# Mutating a minibinder against uracil-DNA glycosylase

The binder covers an exposed strand and neighbouring helices of uracil-DNA glycosylase, a DNA repair enzyme from Anaerotignum. All structures and effects here are predicted; none is measured.

Target sequence: MDHLTQLCARLQEAASASPYAEKKLVFGDGCQNPRLMMIGEAPGGDEEKQGRPFVGKAGKNLSAFLETIGLQREEIYISNVVKLRPTKESPKTGKAVNRPPSKDEIAIFLPFLQEEFKVVNPQWIVTLTP

Starting 90-residue binder: MDIFGNDGFKEDDDFVRVTIYRNEKFPLDEEEKRKILIFAAKELGSKYNVDVDLEALLSNSGKDVKIEEQNIRSDLGQDLTVYRISVKKQ

The predicted pose of the binder on its target:
Amino acid sequence: MDHLTQLCARLQEAASASPYAEKKLVFGDGCQNPRLMMIGEAPGGDEEKQGRPFVGKAGKNLSAFLETIGLQREEIYISNVVKLRPTKESPKTGKAVNRPPSKDEIAIFLPFLQEEFKVVNPQWIVTLTP
Amino acid sequence: MDIFGNDGFKEDDDFVRVTIYRNEKFPLDEEEKRKILIFAAKELGSKYNVDVDLEALLSNSGKDVKIEEQNIRSDLGQDLTVYRISVKKQ
């Protein structure tokens, strides 16, 4: 079992022991030792449904950008700080809508992201988080 | 959020930000840097619906958009160059 697979297993265990145990996790994916690692804030609805990061509108923007620097999506690593979809109930509609991740969510996931950086070993890291 | 520990940048609620890190063990490619900074700035503008003056960004001469650069050693022992792009909220 490689280091990234072991890290993901530890993250799943930690999340399963947290208040977020019933949330679906969306792990990072891509190659190791990439020129570029992309880090979003958290998965959205499309990412949760498909189980992959950056598959919605952000994924299209990323593809266009990668073309400008001569990279394919398979040549980079893509992840999020928080690996579950943070939601709140819309006060007007009652439907689940995206929200920023909470401090508690970040506290669970940030240490694993830091280890993820070490294992993936990218040259550049772009974070799209506030 | 400071992903690699204290990066030393001061918070300013009038601005939105994106952060870019480069592992200093790899040589710097200035053209690649420029393209990455432009991409990050455009994504920031799109996410927060703010207008980003790319000419001012690249010249680092504007008051509504700025790039700050620092060198840090991460909590995991990596030497990183950190770029923070800040764009004033509209």

Residues belong to the binder unless assigned to the target. Each step is compared with the working design, the best so far.

## Step 1

Q: Helical Lys33 rests on target Trp124, and Tyr48 grazes target Pro130. What happens to binding with p.Lys33Pro/p.Tyr48Phe?

A: Predicted binding falls sharply. Pro33 still meets the tryptophan, Phe48 has no steady contact, and the binder shifts. Proline may distort the helix, though neither mutation is tested alone.

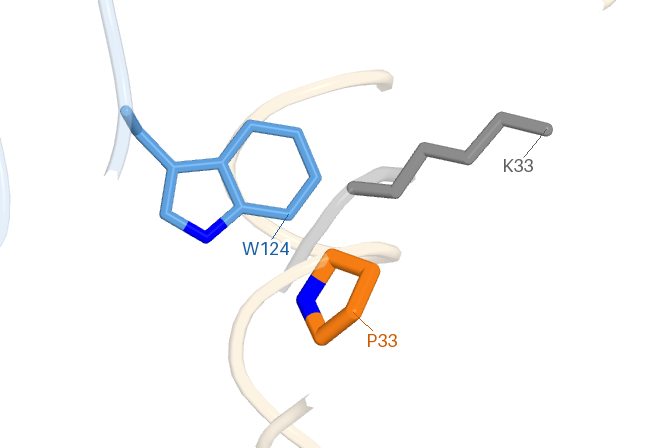
p.Lys33Pro beside target Trp124, with the old side chain gray, the new one orange and target residues blue. Each close-up shows one of several predicted models, with close polar atoms joined by dashes; only those that persist from model to model count as bonds in the text.

## Step 2

Q: Loop residue Lys25 hydrogen-bonds to target Asn121; helical Phe39 contacts target Met38, Leu62 and Phe65. What would you expect from p.Lys25Tyr/p.Phe39Trp?

A: Expect weaker binding. Tyr25 loses the bond, while Trp39 trades target Leu62 for Val126 and Leu128. The lost bond or the bulkier ring could be responsible.

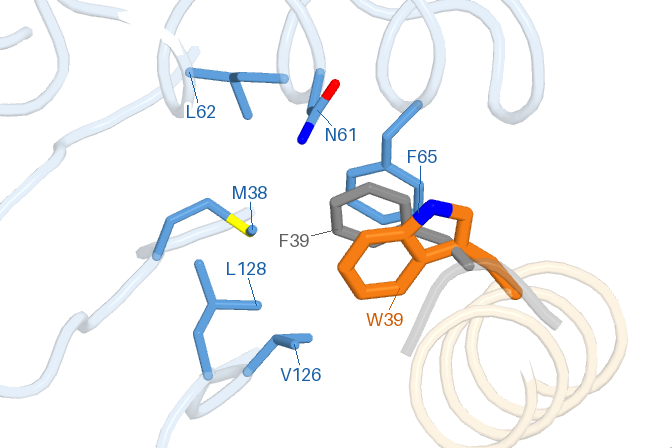
p.Phe39Trp among target Met38, Leu62, Phe65, Val126 and Leu128.

## Step 3

Q: Loop residue Asp2 has no steady target contact. Would p.Asp2Ala outcompete the working design?

A: Plausibly not; the predictions are evenly matched. Ala2 only brushes target Leu110, probably too lightly to matter.

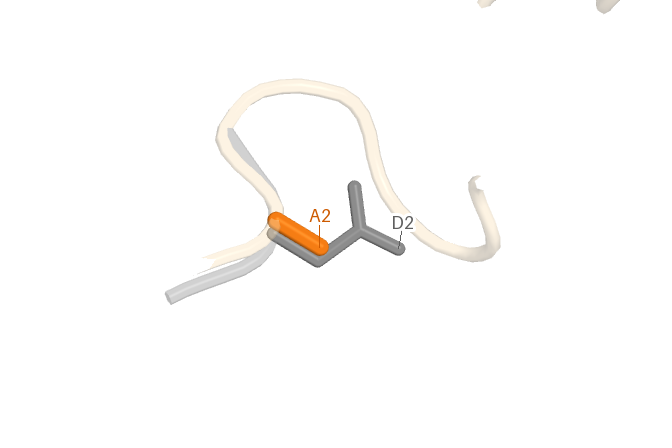
p.Asp2Ala, with no target residue close enough to draw.

## Step 4

Q: Gln70, in the second strand, makes no lasting target contact. Would p.Gln70Arg hurt the binder's grip?

A: No, predicted binding holds steady. Arg70 also finds no partner on the target.

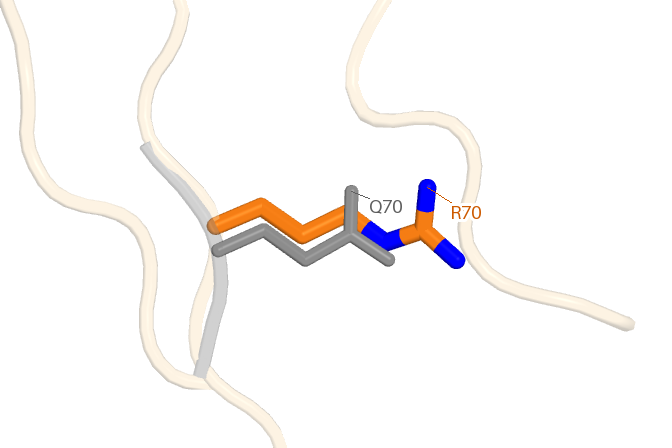
p.Gln70Arg, with no target residue within drawing range.

## Step 5

Q: Gln78 and Leu80, in the third strand, both lack steady target contacts. Does p.Gln78Val/p.Leu80Phe help or hurt?

A: It helps, by prediction, and both mutations enter the working design. Both new residues meet target Phe117, which Ile3 releases, and Phe80 also reaches target Ile125. Covering this hydrophobic patch probably explains the gain, which belongs to the pair.

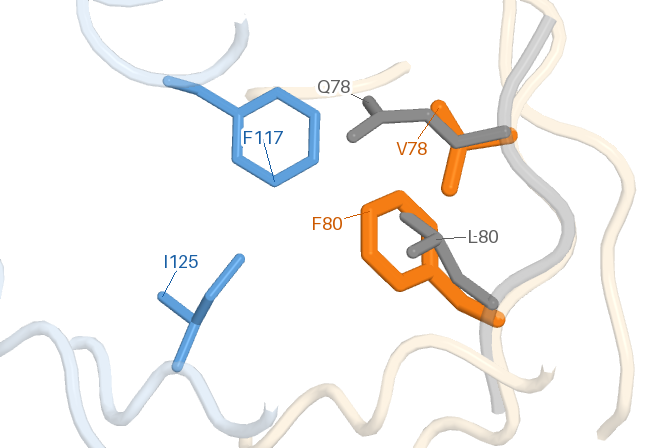
p.Gln78Val/p.Leu80Phe beside target Phe117 and Ile125.

## Step 6

Q: First-strand Arg17 grazes target Thr129, and helical Ser46 grazes target Asn61. What does p.Arg17Phe/p.Ser46Leu do to binding?

A: Predicted binding stays put. Phe17 lies against target Pro130 and Leu46 against target Asn61, contacts perhaps too peripheral to help.

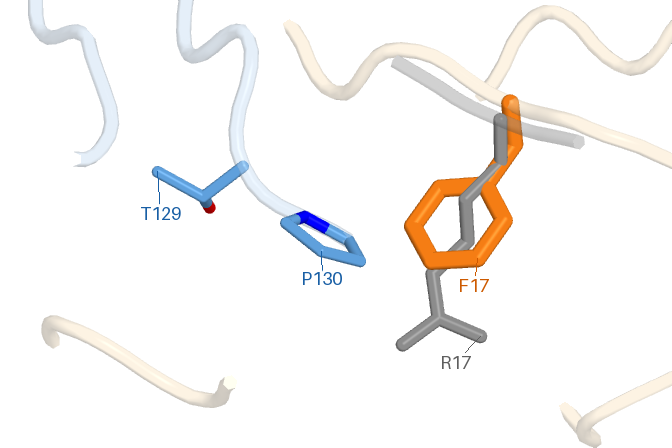
p.Arg17Phe near target Thr129 and Pro130.

## Step 7

Q: Loop residue Leu28 touches target Trp124, and helical Lys35 touches target Ile69. What would you expect from p.Leu28Met/p.Lys35Ile?

A: Expect roughly unchanged binding. Ile35 adds target Phe65, while Met28 slips almost off the tryptophan; the effects may cancel.

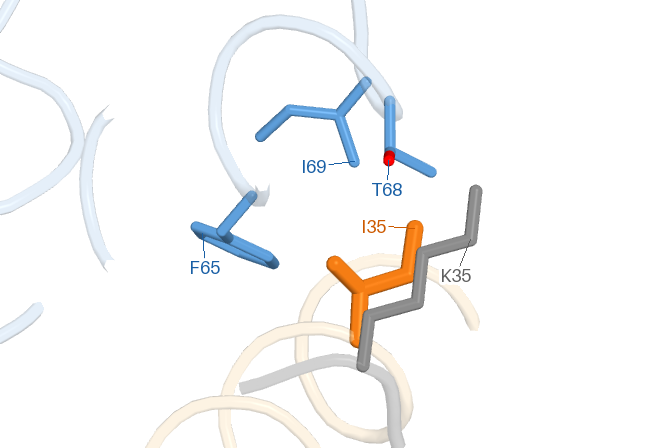
p.Lys35Ile near target Phe65, Thr68 and Ile69.

## Step 8

Q: Ile3, in the N-terminal loop, nestles among target Val81, Leu110, Leu113 and Thr127, its backbone bonding to target Gln114. Would p.Ile3Arg outcompete the working design?

A: No, it is predicted to lose. Arg3 holds none of these contacts, and Met1 loses target Val81, Ile106 and Pro130. This hydrophobic pocket probably cannot accommodate a charge.

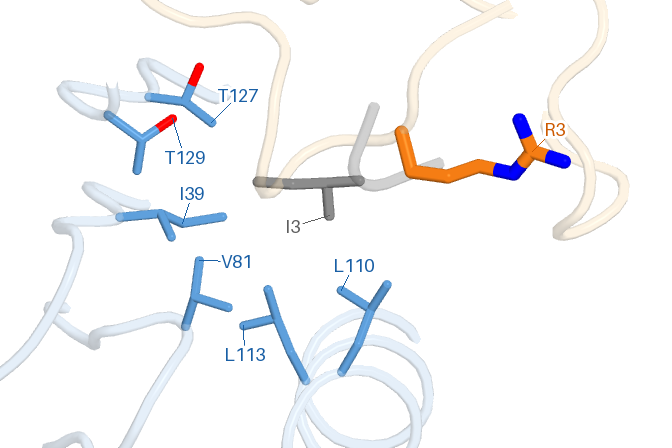
p.Ile3Arg with target Val81, Leu110, Leu113 and Thr127.

## Step 9

Q: In the first strand, Ile20 contacts target Trp124 and Val126; Tyr21 pairs backbones with target Ile125 and lies against it and target Thr127. Would p.Ile20Tyr/p.Tyr21Ile hurt the grip?

A: Yes, predicted binding weakens greatly. The backbone pairing survives, but Tyr20 loses target Trp124, Ile21 loses target Thr127, and N-terminal contacts rearrange. Strand pairing apparently needs well-fitted side chains too.

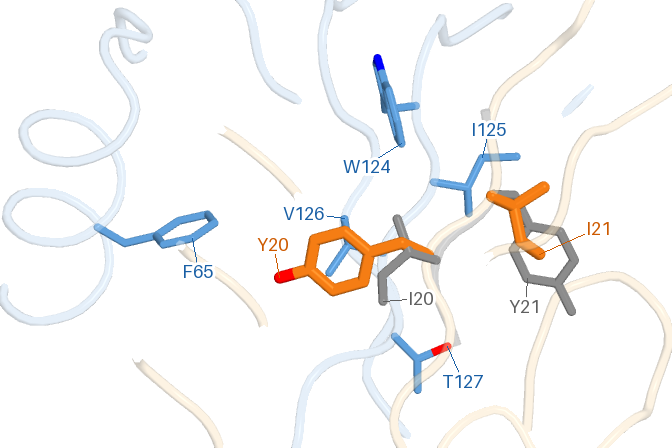
p.Ile20Tyr/p.Tyr21Ile along target Trp124, Ile125, Val126 and Thr127.

## Step 10

Q: Loop residue Phe4 sits on target Phe117 and Ile125, while Arg17 skims target Thr129. Does p.Phe4Trp/p.Arg17Val help or hurt?

A: It hurts, by prediction. Trp4 adds target Gln114 and Val17 still skims the threonine, but Ile3 loses target Val81 and Leu76 loses target Gln114. The larger ring may crowd its neighbours, although valine could contribute.

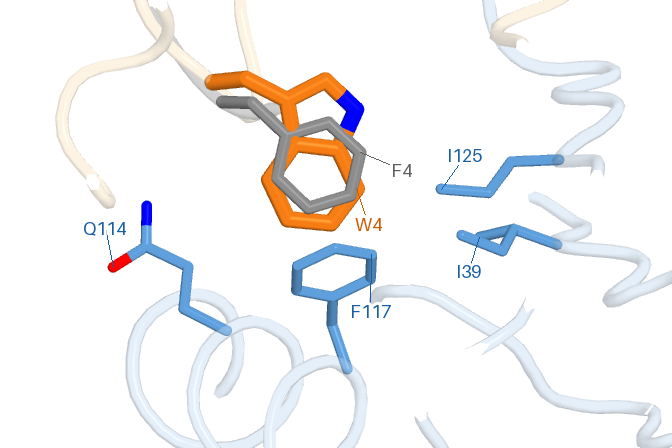
p.Phe4Trp beside target Gln114, Phe117 and Ile125.

## Step 11

Q: Lys42, in the first helix, has no steady target contact. What happens to binding with p.Lys42Leu?

A: Predicted binding increases, and Leu42 joins the working design. It settles on target Phe65, while Ile36 and Phe39 gain target Leu36. Leucine probably covers the aromatic ring better than charged lysine, helping to seat the helix.

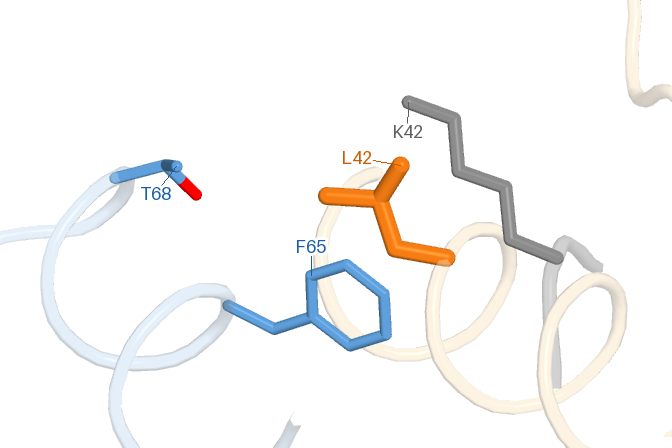
p.Lys42Leu near target Phe65 and Thr68.

## Step 12

Q: Helical Glu43 now lies against target Met38, Phe65 and Leu128. What would you expect from p.Glu43His?

A: Expect similar binding. His43 gives up target Phe65, while Leu44 and Lys47 gain packing against target Leu128. The negative charge seems dispensable.

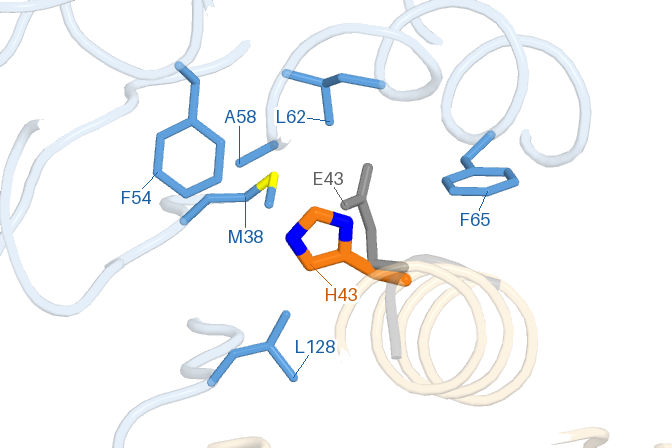
p.Glu43His among target Met38, Phe65 and Leu128.

## Step 13

Q: Phe39 now contacts target Leu36, Met38, Leu62, Phe65, Leu66, Ile69 and Val126. Would p.Phe39Leu outcompete the working design?

A: Plausibly not; they are predicted to be about level. Leu39 keeps only target Phe65, Leu66 and Ile69. The contacts do not explain why this costs so little.

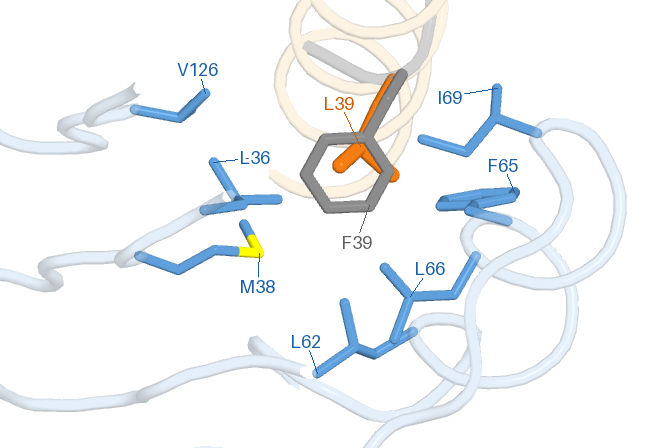
p.Phe39Leu among target Met38, Leu62, Phe65, Leu66 and Ile69.

## Step 14

Q: Ile3 occupies the pocket by target Leu110 and Leu113, and Phe4 covers target Phe117 and Ile125. Would p.Ile3Arg/p.Phe4Tyr hurt the grip?

A: Yes, predicted binding drops steeply. Arg3 moves to target Pro130, Tyr4 has no steady contact, and Met1 loses much of its hold. Arginine alone was already unfavorable; tyrosine's hydroxyl may further discourage burial.

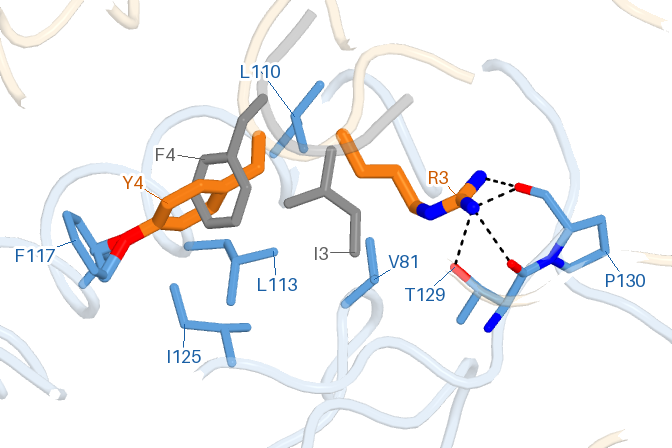
p.Ile3Arg/p.Phe4Tyr with target Leu110, Leu113, Phe117, Ile125 and Pro130.

## Step 15

Q: First-strand Arg22 leans on target Trp124, and Glu43 on target Met38, Phe65 and Leu128. Does p.Arg22Trp/p.Glu43Phe help or hurt?

A: Neither, by prediction. Both keep their partners, with Trp22 adding target Gln123 and Phe43 adding target Leu62. These positions seem to tolerate rings without rewarding them.

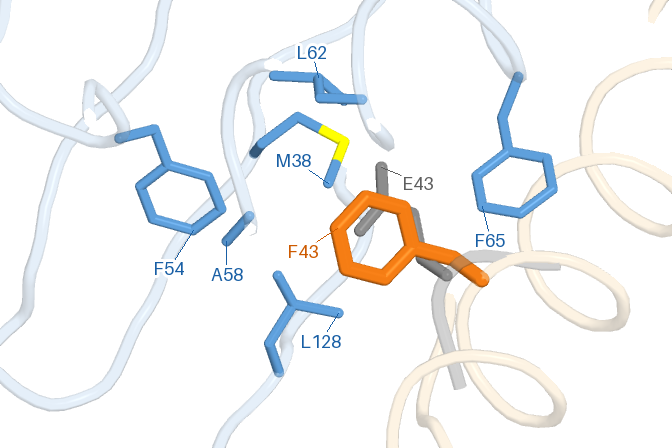
p.Glu43Phe among target Met38, Leu62, Phe65 and Leu128.

## Step 16

Q: First-strand Thr19 makes backbone hydrogen bonds with target Thr127, and Arg22 rests on target Trp124. What does p.Thr19Ala/p.Arg22Gln do to binding?

A: Predicted binding decreases markedly. Both positions keep their contacts, so the cause is unclear, although Met1, Ile3 and Ile36 lose some packing. Alanine favors strands less than threonine and may loosen this one.

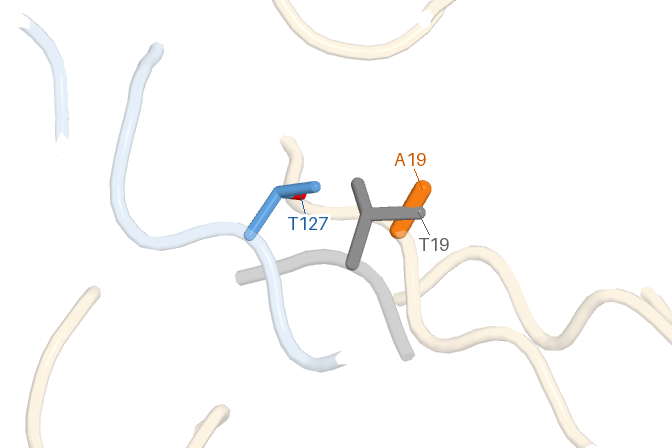
p.Thr19Ala beside target Thr127.

## What the target wants

The best design carries p.Lys42Leu/p.Gln78Val/p.Leu80Phe and is predicted to bind better than the start, with a confidently modelled interface.

Final sequence: MDIFGNDGFKEDDDFVRVTIYRNEKFPLDEEEKRKILIFAALELGSKYNVDVDLEALLSNSGKDVKIEEQNIRSDLGVDFTVYRISVKKQ

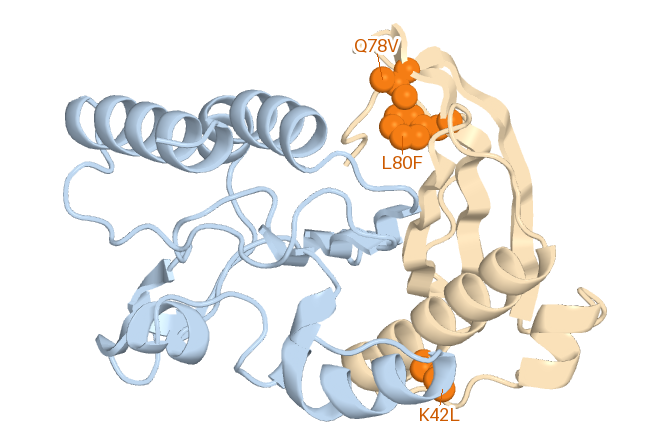
The final complex, with the target pale blue, the binder pale orange and side chains that differ from the start as orange spheres.

The predictions favor a strand, Thr19 to Asn23, paired with target Gln123 to Thr127, with Ile20 and Tyr21 fitted against it. On one side, they favor hydrophobic Met1 and Ile3 near target Val81, and Phe4, Val78 and Phe80 over target Phe117. On the other, they favor an intact helix placing Leu42 and either phenylalanine or leucine at position 39 against target Phe65. Position 43 tolerates varied side chains.

The predictions argue against arginine at position 3. Less certainly, because these were tested in pairs, they disfavor proline at 33, tryptophan at 4 or 39, tyrosine at 4, swapping residues 20 and 21, and combining Ala19 with Gln22.